Mutational analysis of a minibinder against a cupin domain protein

The target is a cupin domain protein from Bacillaceae.

Target sequence: MEKANLKSYITYDSNQFTKRIVFKDQSSTAFVLNFQPGQTLPAHKHPGSTVYLQVLTGSGEFTIDNQTVKVEENDLLAVEEDEELAFANTGEQLTSLYVVLTKIPNEAYAKDI

Starting binder sequence: GLGEHFSRPDVSMVRAILRRVAEARRTGSARLRQEARDLISYAGDDFSADEMIRAARALARDPGVRREAIRDVREVLQ

Predicted starting complex, target first:
Amino acid sequence: MEKANLKSYITYDSNQFTKRIVFKDQSSTAFVLNFQPGQTLPAHKHPGSTVYLQVLTGSGEFTIDNQTVKVEENDLLAVEEDEELAFANTGEQLTSLYVVLTKIPNEAYAKDI
Amino acid sequence: GLGEHFSRPDVSMVRAILRRVAEARRTGSARLRQEARDLISYAGDDFSADEMIRAARALARDPGVRREAIRDVREVLQ
């Protein structure tokens, strides 16, 4: 069993967003992303994974493929492996996200049933 | 399946980075260059520099990828 307090992973930098790993194993990675106003995570995909993103504090806008999604504290998203994901801290407050990447079973495993 | 060759996590991330580097060189965009740097910082815990270089070499066989792709990945990883 491992215990962590997410407040310990909230650290901001004026030059770039920060990423702080909380837990990591072969099936999942849990981390915190921290954004000052105007900082962004550019559009990208996570093939083979489902991504869960929770707004710990602050606000901003996700872009998921063709959809802009405004978010505030405690909003939670589940992003599929084939969806493109971006985030921007569009507000004037510091924003932190709790993120969990979970690996999806290989298609070969899914077909053997 | 065939989808695994084109959907590998390391190849997907390197493609996202290289698209931005190539367009930034063509247009002079500082924003696209910064986006490439942001994606590298984001991905650095998941993929080693060697894994990213291997993905760039795989992408260099793609008709849409320029010969300089491997150099671009190395420069951005430094």

All structures and outcomes described here are predictions from a structural model, plausible but not verified by experiment.

The first variant is P9Y+S41Y+D46E. In the starting binder, P9 on helix 1 only grazes target P47, while on helix 2, S41 hydrogen-bonds to target Q16 and D46 forms a salt bridge with target K19. Predicted affinity rises, and the variant becomes the incumbent, the design on which further mutations are made. Y9 rests against target H46 and P47, and Y41 lies along target Q16, F17, T18 and K19, hydrogen-bonding to the backbone of the last. E46 pairs with target K24, as does binder D45, and binder R8 reaches target E81. The added aromatic packing probably helps, although the individual contributions cannot be separated.

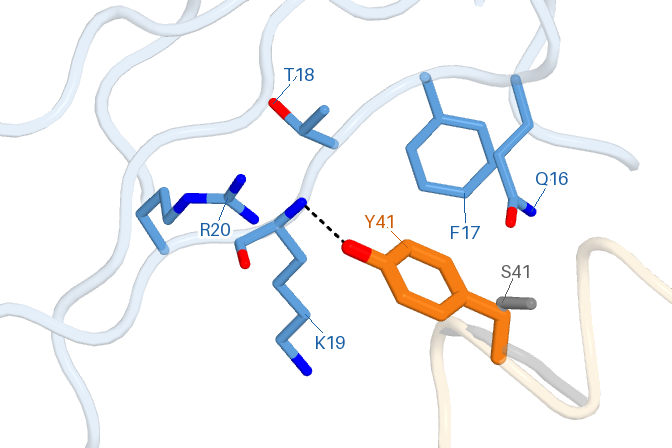
S41Y beside target Q16, F17, T18 and K19, with the old side chain in gray, the new one in orange and target residues in blue. Only one of the repeated predictions is pictured each time, with dashes for its possible hydrogen bonds; only those that persist from model to model count as bonds in the text.

In R20V+Y42M, R20 starts with a hydrogen bond to the backbone of target A43. Y42 occupies a pocket lined by target F17, K19, F31, L33, L41, H44 and H46, hydrogen-bonding to H46 through its side chain and to K19 through its backbone. The variant is expected to be a weaker binder and is set aside. V20 makes no lasting contact, and M42 keeps the hydrophobic lining but loses both histidines. Either loss could be responsible.

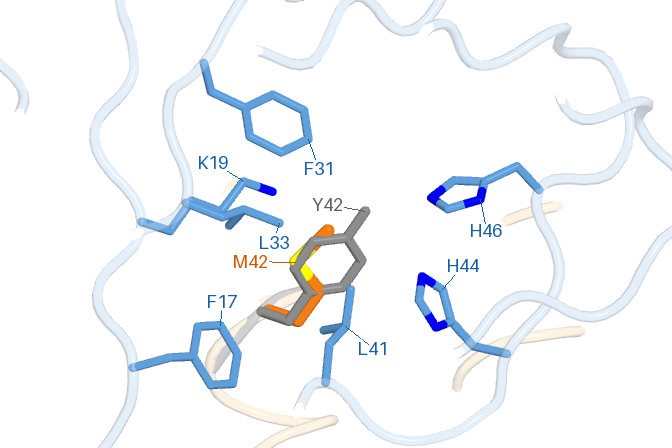
Y42M among target F17, F31, L33, L41, H44 and H46.

R8K+Y42R replaces the same tyrosine along with R8, which lies against target P47 and pairs with target E81. Predicted affinity falls sharply, so the incumbent stays. K8 lacks the salt bridge. R42 still hydrogen-bonds to target H46, but it packs less extensively and brings a positive charge near target K19. Placing a charge in a largely hydrophobic pocket, beside a like charge, is probably costly.

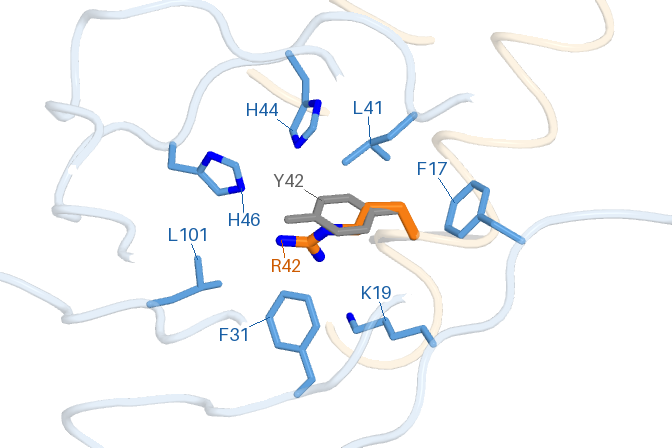
Y42R with target F17, K19, F31, L41 and H46.

E35Y+Y42M+D45E alters the pocket residue and positions on either side of it in helix 2. E35 touches target P42, while D45 pairs with target K19 and K24 and rests on I21. The result is expected to be a much weaker binder and is dropped. Although Y35 adds a hydrogen bond to the backbone of target A43, M42 contacts only part of the pocket, and E45 keeps only target I21. Glutamate preserves the charge, but its extra length may misplace the carboxylate, compounding the loss of the tyrosine.

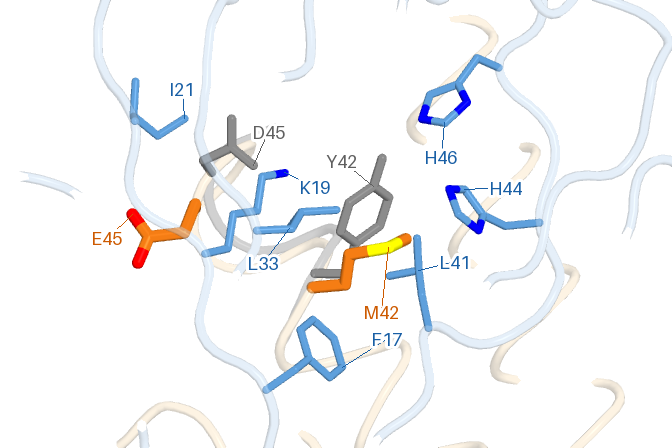
Y42M and D45E near target F17, K19, I21, L41 and H44.

R20V+D38M+E46T replaces charged residues with neutral ones. R20 bonds to the backbone of target A43, D38 sits against target F17 and P42, and E46 pairs with target K24. There is a large fall in predicted affinity, and the incumbent is retained. The binder can no longer be placed reliably on the target, so no new contacts are available to explain the fall.

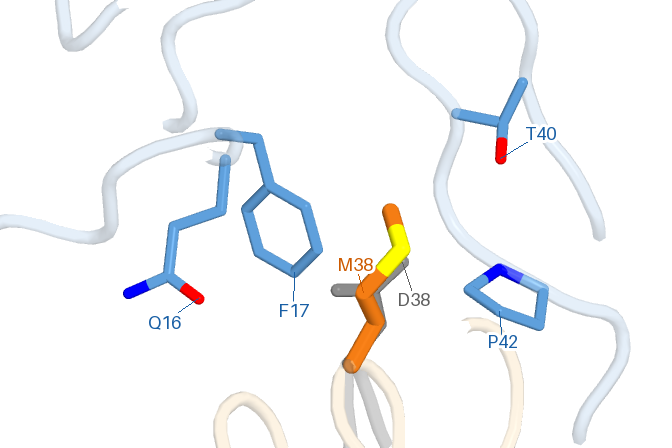
D38M with target Q16, F17, T40 and P42.

In F6Y+D38E+L39N, the loop residue F6 has no stable partner beforehand, D38 touches target F17 and P42, and L39 lies against target P42 and H44. Predicted affinity falls steeply, and the mutations are discarded. The modelled placement is again too uncertain to interpret. A polar asparagine may be a poor substitute for leucine against these rings, though it is also notable that both variants with uncertain placement change D38.

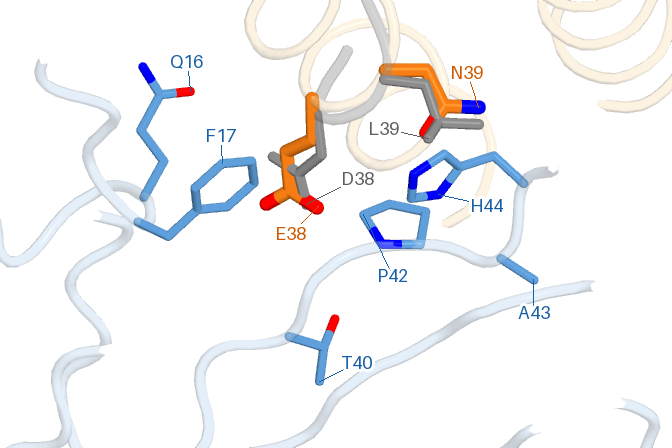
D38E and L39N beside target F17, P42 and H44.

R8Y, made alone, replaces the arginine that contacts target P47 and forms a salt bridge with target E81. The variant is expected to be a stronger binder and becomes the incumbent. Y8 merely brushes P47, the bridge to E81 is gone, and binder E46 also loses its pairing with target K24. These contacts do not explain the gain.

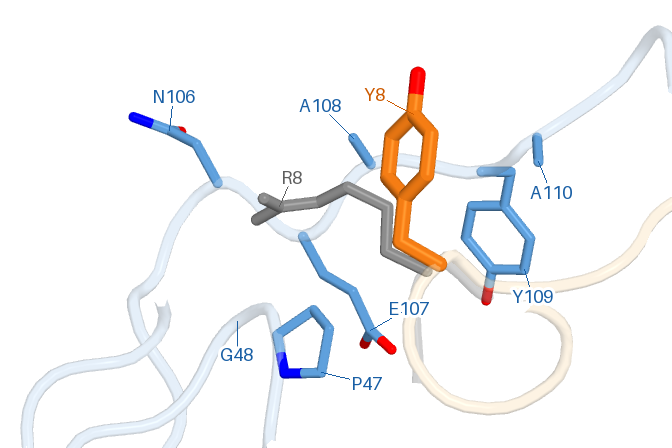
R8Y near target P47, A108, Y109 and A110.

T27S removes a methyl group from a helix 1 residue with no regular target contact. Predicted affinity falls, and threonine is kept. S27 makes no regular contact either, so any cause may lie within the binder's own fold.

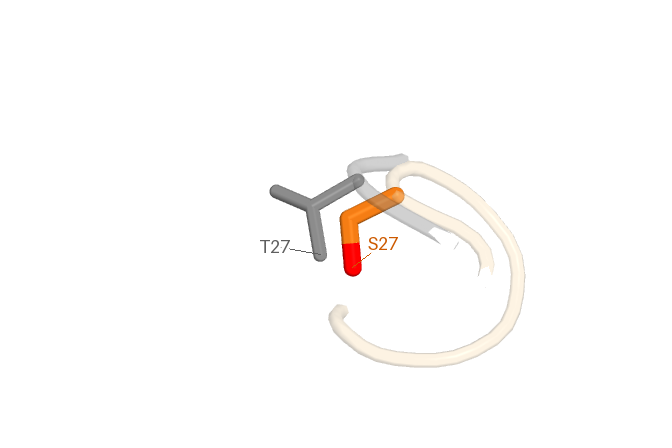
T27S, with no target residue close enough to be drawn.

H5Q changes a residue in the binder's N-terminal loop that has no settled partner on the target. The variant is expected to be a weaker binder and is not adopted. Q5 makes only glancing contact with target Y109 and K111, which offers no clear reason for the loss.

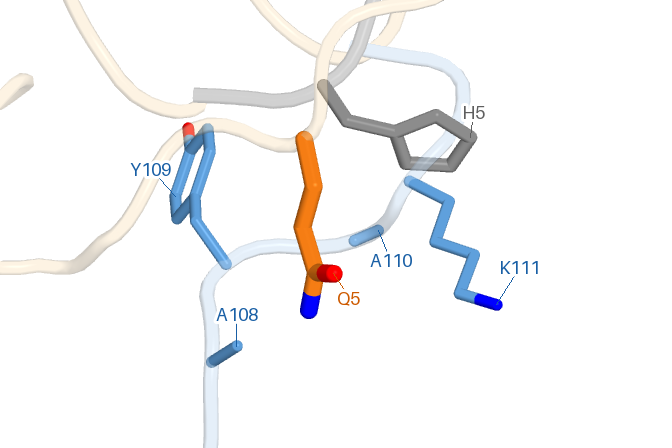
H5Q beside target A108, Y109, A110 and K111.

L2F+Y42F changes L2, a loop residue without stable target contact, and removes the hydroxyl through which Y42 bonds to target H46. Predicted affinity falls by a wide margin, leaving the incumbent in place. F2 finds no partner, binder V11 gains contact with target I113, and F42 keeps all of the pocket except H46. This suggests that the hydroxyl matters as well as the ring, although an effect of L2F cannot be excluded.

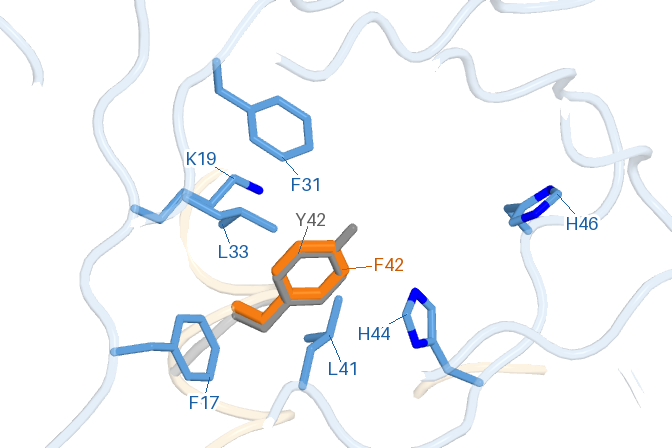
Y42F among target F17, F31, L33, L41, H44 and H46.

E4W+Y42N combines a change at E4, another loop residue with no consistent contact, with a small polar replacement for the pocket tyrosine. A weaker binder is expected, and neither mutation is kept. W4 does not engage the target, and N42 retains only target L41 and the backbone hydrogen bond to target K19. An underfilled pocket is the likely cost, but the contacts do not show why the fall is smaller than with L2F+Y42F.

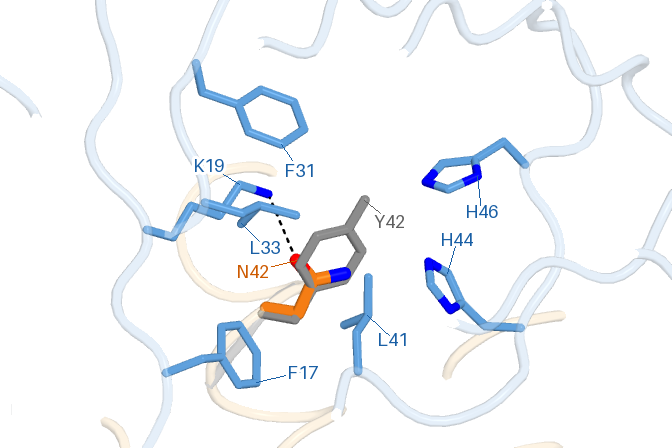
Y42N with target F17, K19, F31, L41 and H46.

L39V shortens the helix 2 leucine that lies against target P42 and H44. Predicted affinity falls, so leucine stays. V39 reaches P42 but not H44, and binder Y9 loses target P47, while binder E46 gains a hydrogen bond to target T29. Since the mutation is made alone, the preference belongs to this position, and leucine's longer reach is the probable reason.

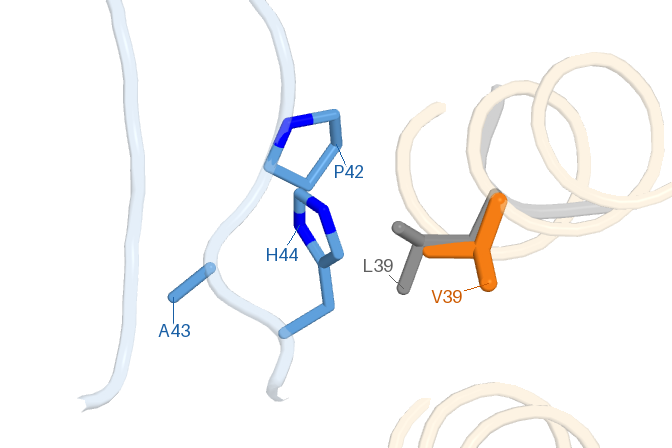
L39V beside target P42, A43 and H44.

D10L+A58R alters positions on helices 1 and 3, neither of which has a persistent target contact. Predicted affinity rises, and both mutations pass into the incumbent. L10 remains without a partner, and R58 only skims target I113, so their own contacts explain little. In this design's model, however, binder F6 and Y8 lie along the target's C-terminal loop, and binder L59 meets I113. The mutations may favor that arrangement indirectly, though neither can be credited alone.

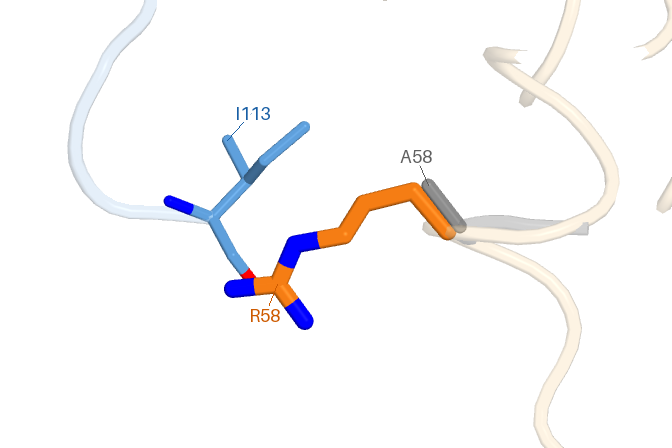
A58R near target I113.

E35W puts a large aromatic side chain where glutamate touches target P42. The variant is expected to be a weaker binder and is set aside. W35 contacts the same proline and nothing more, so it may sacrifice a well-solvated charge without useful packing in return.

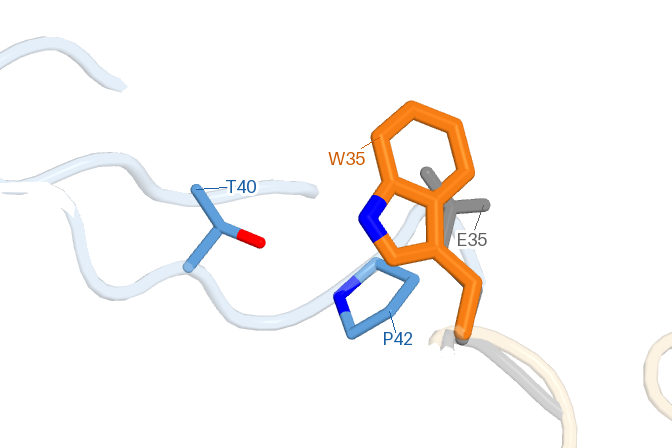
E35W with target T40 and P42.

Y8D replaces a tyrosine that now lies against target A108, Y109 and A110, with a backbone-to-backbone hydrogen bond to A108 and a side-chain bond to the backbone of Y109. Predicted affinity is essentially unchanged, and the incumbent keeps Y8. D8 has only a faint contact with target P47, so the tyrosine's interactions may contribute less than their extent suggests.

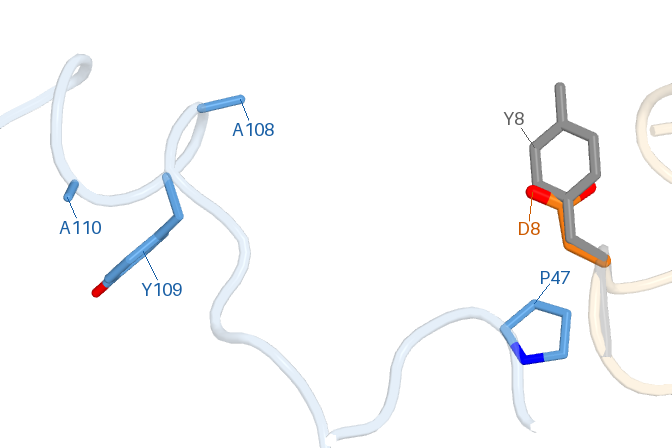
Y8D near target P47, A108, Y109 and A110.

Y8L+Y9W+D38V changes Y8 at the target's C-terminal loop, Y9 against target H46, P47 and L101, and D38 against target F17 and P42. Predicted affinity falls, and the variant is dropped. Each new side chain keeps the same packing partners, but L8 cannot make the hydroxyl's bond to target Y109. Elsewhere, binder Y41 loses its packing against target K19, and binder D45 its salt bridge to target K24. Because position 8 tolerates aspartate, a disturbance from W9 or V38 seems the likelier cause.

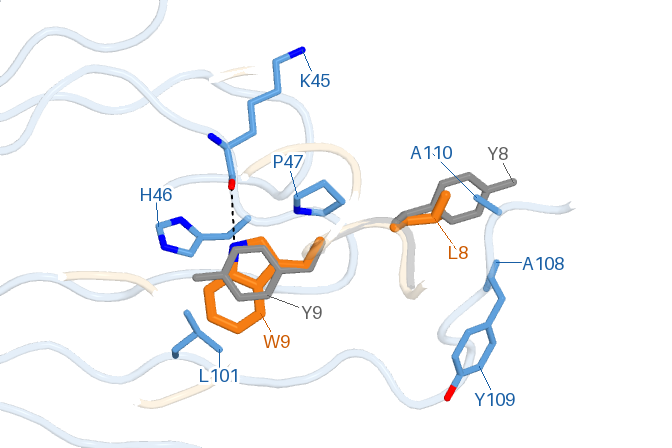
Y8L and Y9W with target H46, P47, L101, A108 and Y109.

Y8R restores the starting arginine in place of the tyrosine lying along target A108 to A110. The variant is expected to bind about as well as the incumbent, which is retained. R8 preserves that packing and the backbone bond to A108, regains target P47 and E81, and hydrogen-bonds to the backbone of target E107. Tyrosine's earlier advantage is not reproduced, which suggests that it depends on the surrounding sequence or pose.

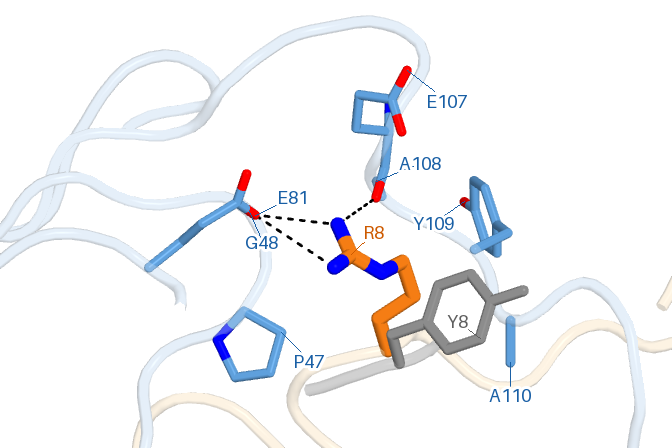
Y8R with target P47, E81, E107, A108 and Y109.

R15E+E46A reverses the charge of R15, which has no steady partner on the target, and truncates E46, now paired with target K103. Predicted affinity stays about level, and neither mutation is carried forward. E15 makes no lasting contact, and A46 just grazes target K24. The salt bridge at position 46, whose partner shifts between models, appears dispensable here.

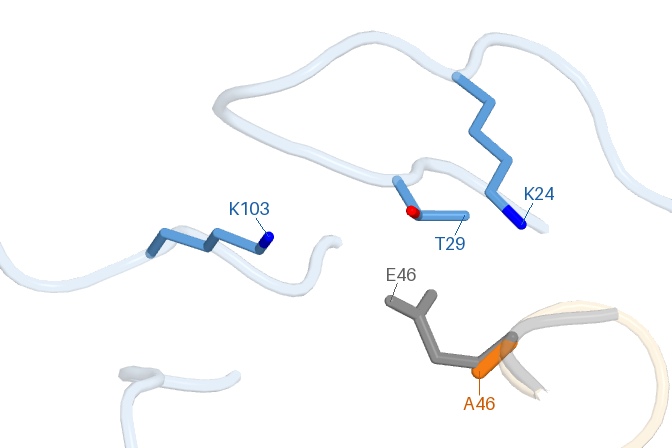
E46A near target K24, T29 and K103.

F6Y adds a hydroxyl to the loop phenylalanine, which in the incumbent rests on target I113 and shares a backbone hydrogen bond with target A110. There is no appreciable change in predicted affinity, and F6 is kept. Y6 exchanges those contacts for a hydrogen bond to target K103, while binder D38 gains one to target Q16. The gains and losses may roughly cancel.

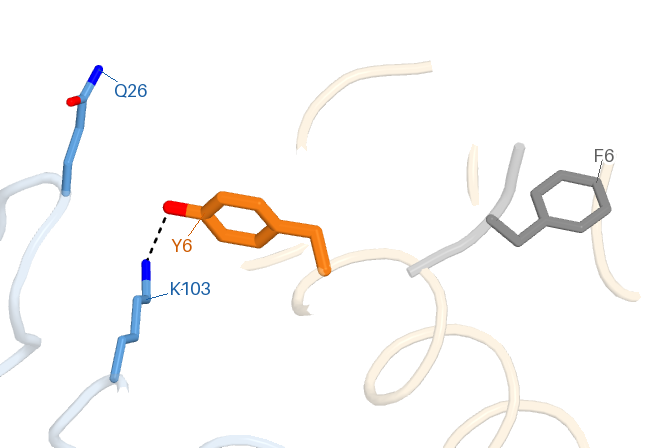
F6Y near target Q26 and K103, with the old binder laid onto the new pose.

The best design overall carries R8Y+P9Y+D10L+S41Y+D46E+A58R. It is expected to be a much stronger binder than the starting design, and its interface is modelled with confidence.

Final binder sequence: GLGEHFSYYLVSMVRAILRRVAEARRTGSARLRQEARDLIYYAGDEFSADEMIRAARRLARDPGVRREAIRDVREVLQ

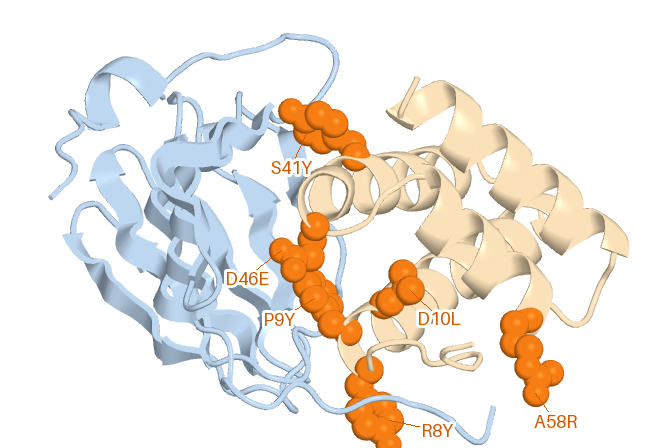
The whole final complex, with the target in pale blue, the binder in pale orange and side chains that differ from the start as orange spheres.

The predictions favor an interface built around binder helix 2. Its center is a tyrosine at position 42, whose ring fills the pocket around target F17, F31, L33 and L41 and whose hydroxyl reaches target H46. Every variant replacing it has lower predicted affinity, although each also carries other mutations. Around it, the favored design has a leucine at 39 long enough to span target P42 and H44, a tyrosine at 41 along target Q16 to K19, and short acidic side chains at 38 and 45, the latter pairing with target K19 and K24. On helix 1, Y9 covers target H46, P47 and L101, and R20 bonds to the backbone of target A43. Of these surrounding preferences, only leucine 39 is tested in isolation.

At the periphery, the models favor L10 with R58 and accept alternatives at binder positions 6, 8, 15 and 46, even when salt bridges or hydrogen bonds are lost. They argue against a charged, small or hydroxyl-free residue at 42, a shorter side chain at 39 and tryptophan at 35, and, for reasons the contacts leave unclear, against glutamine at 5 and serine at 27.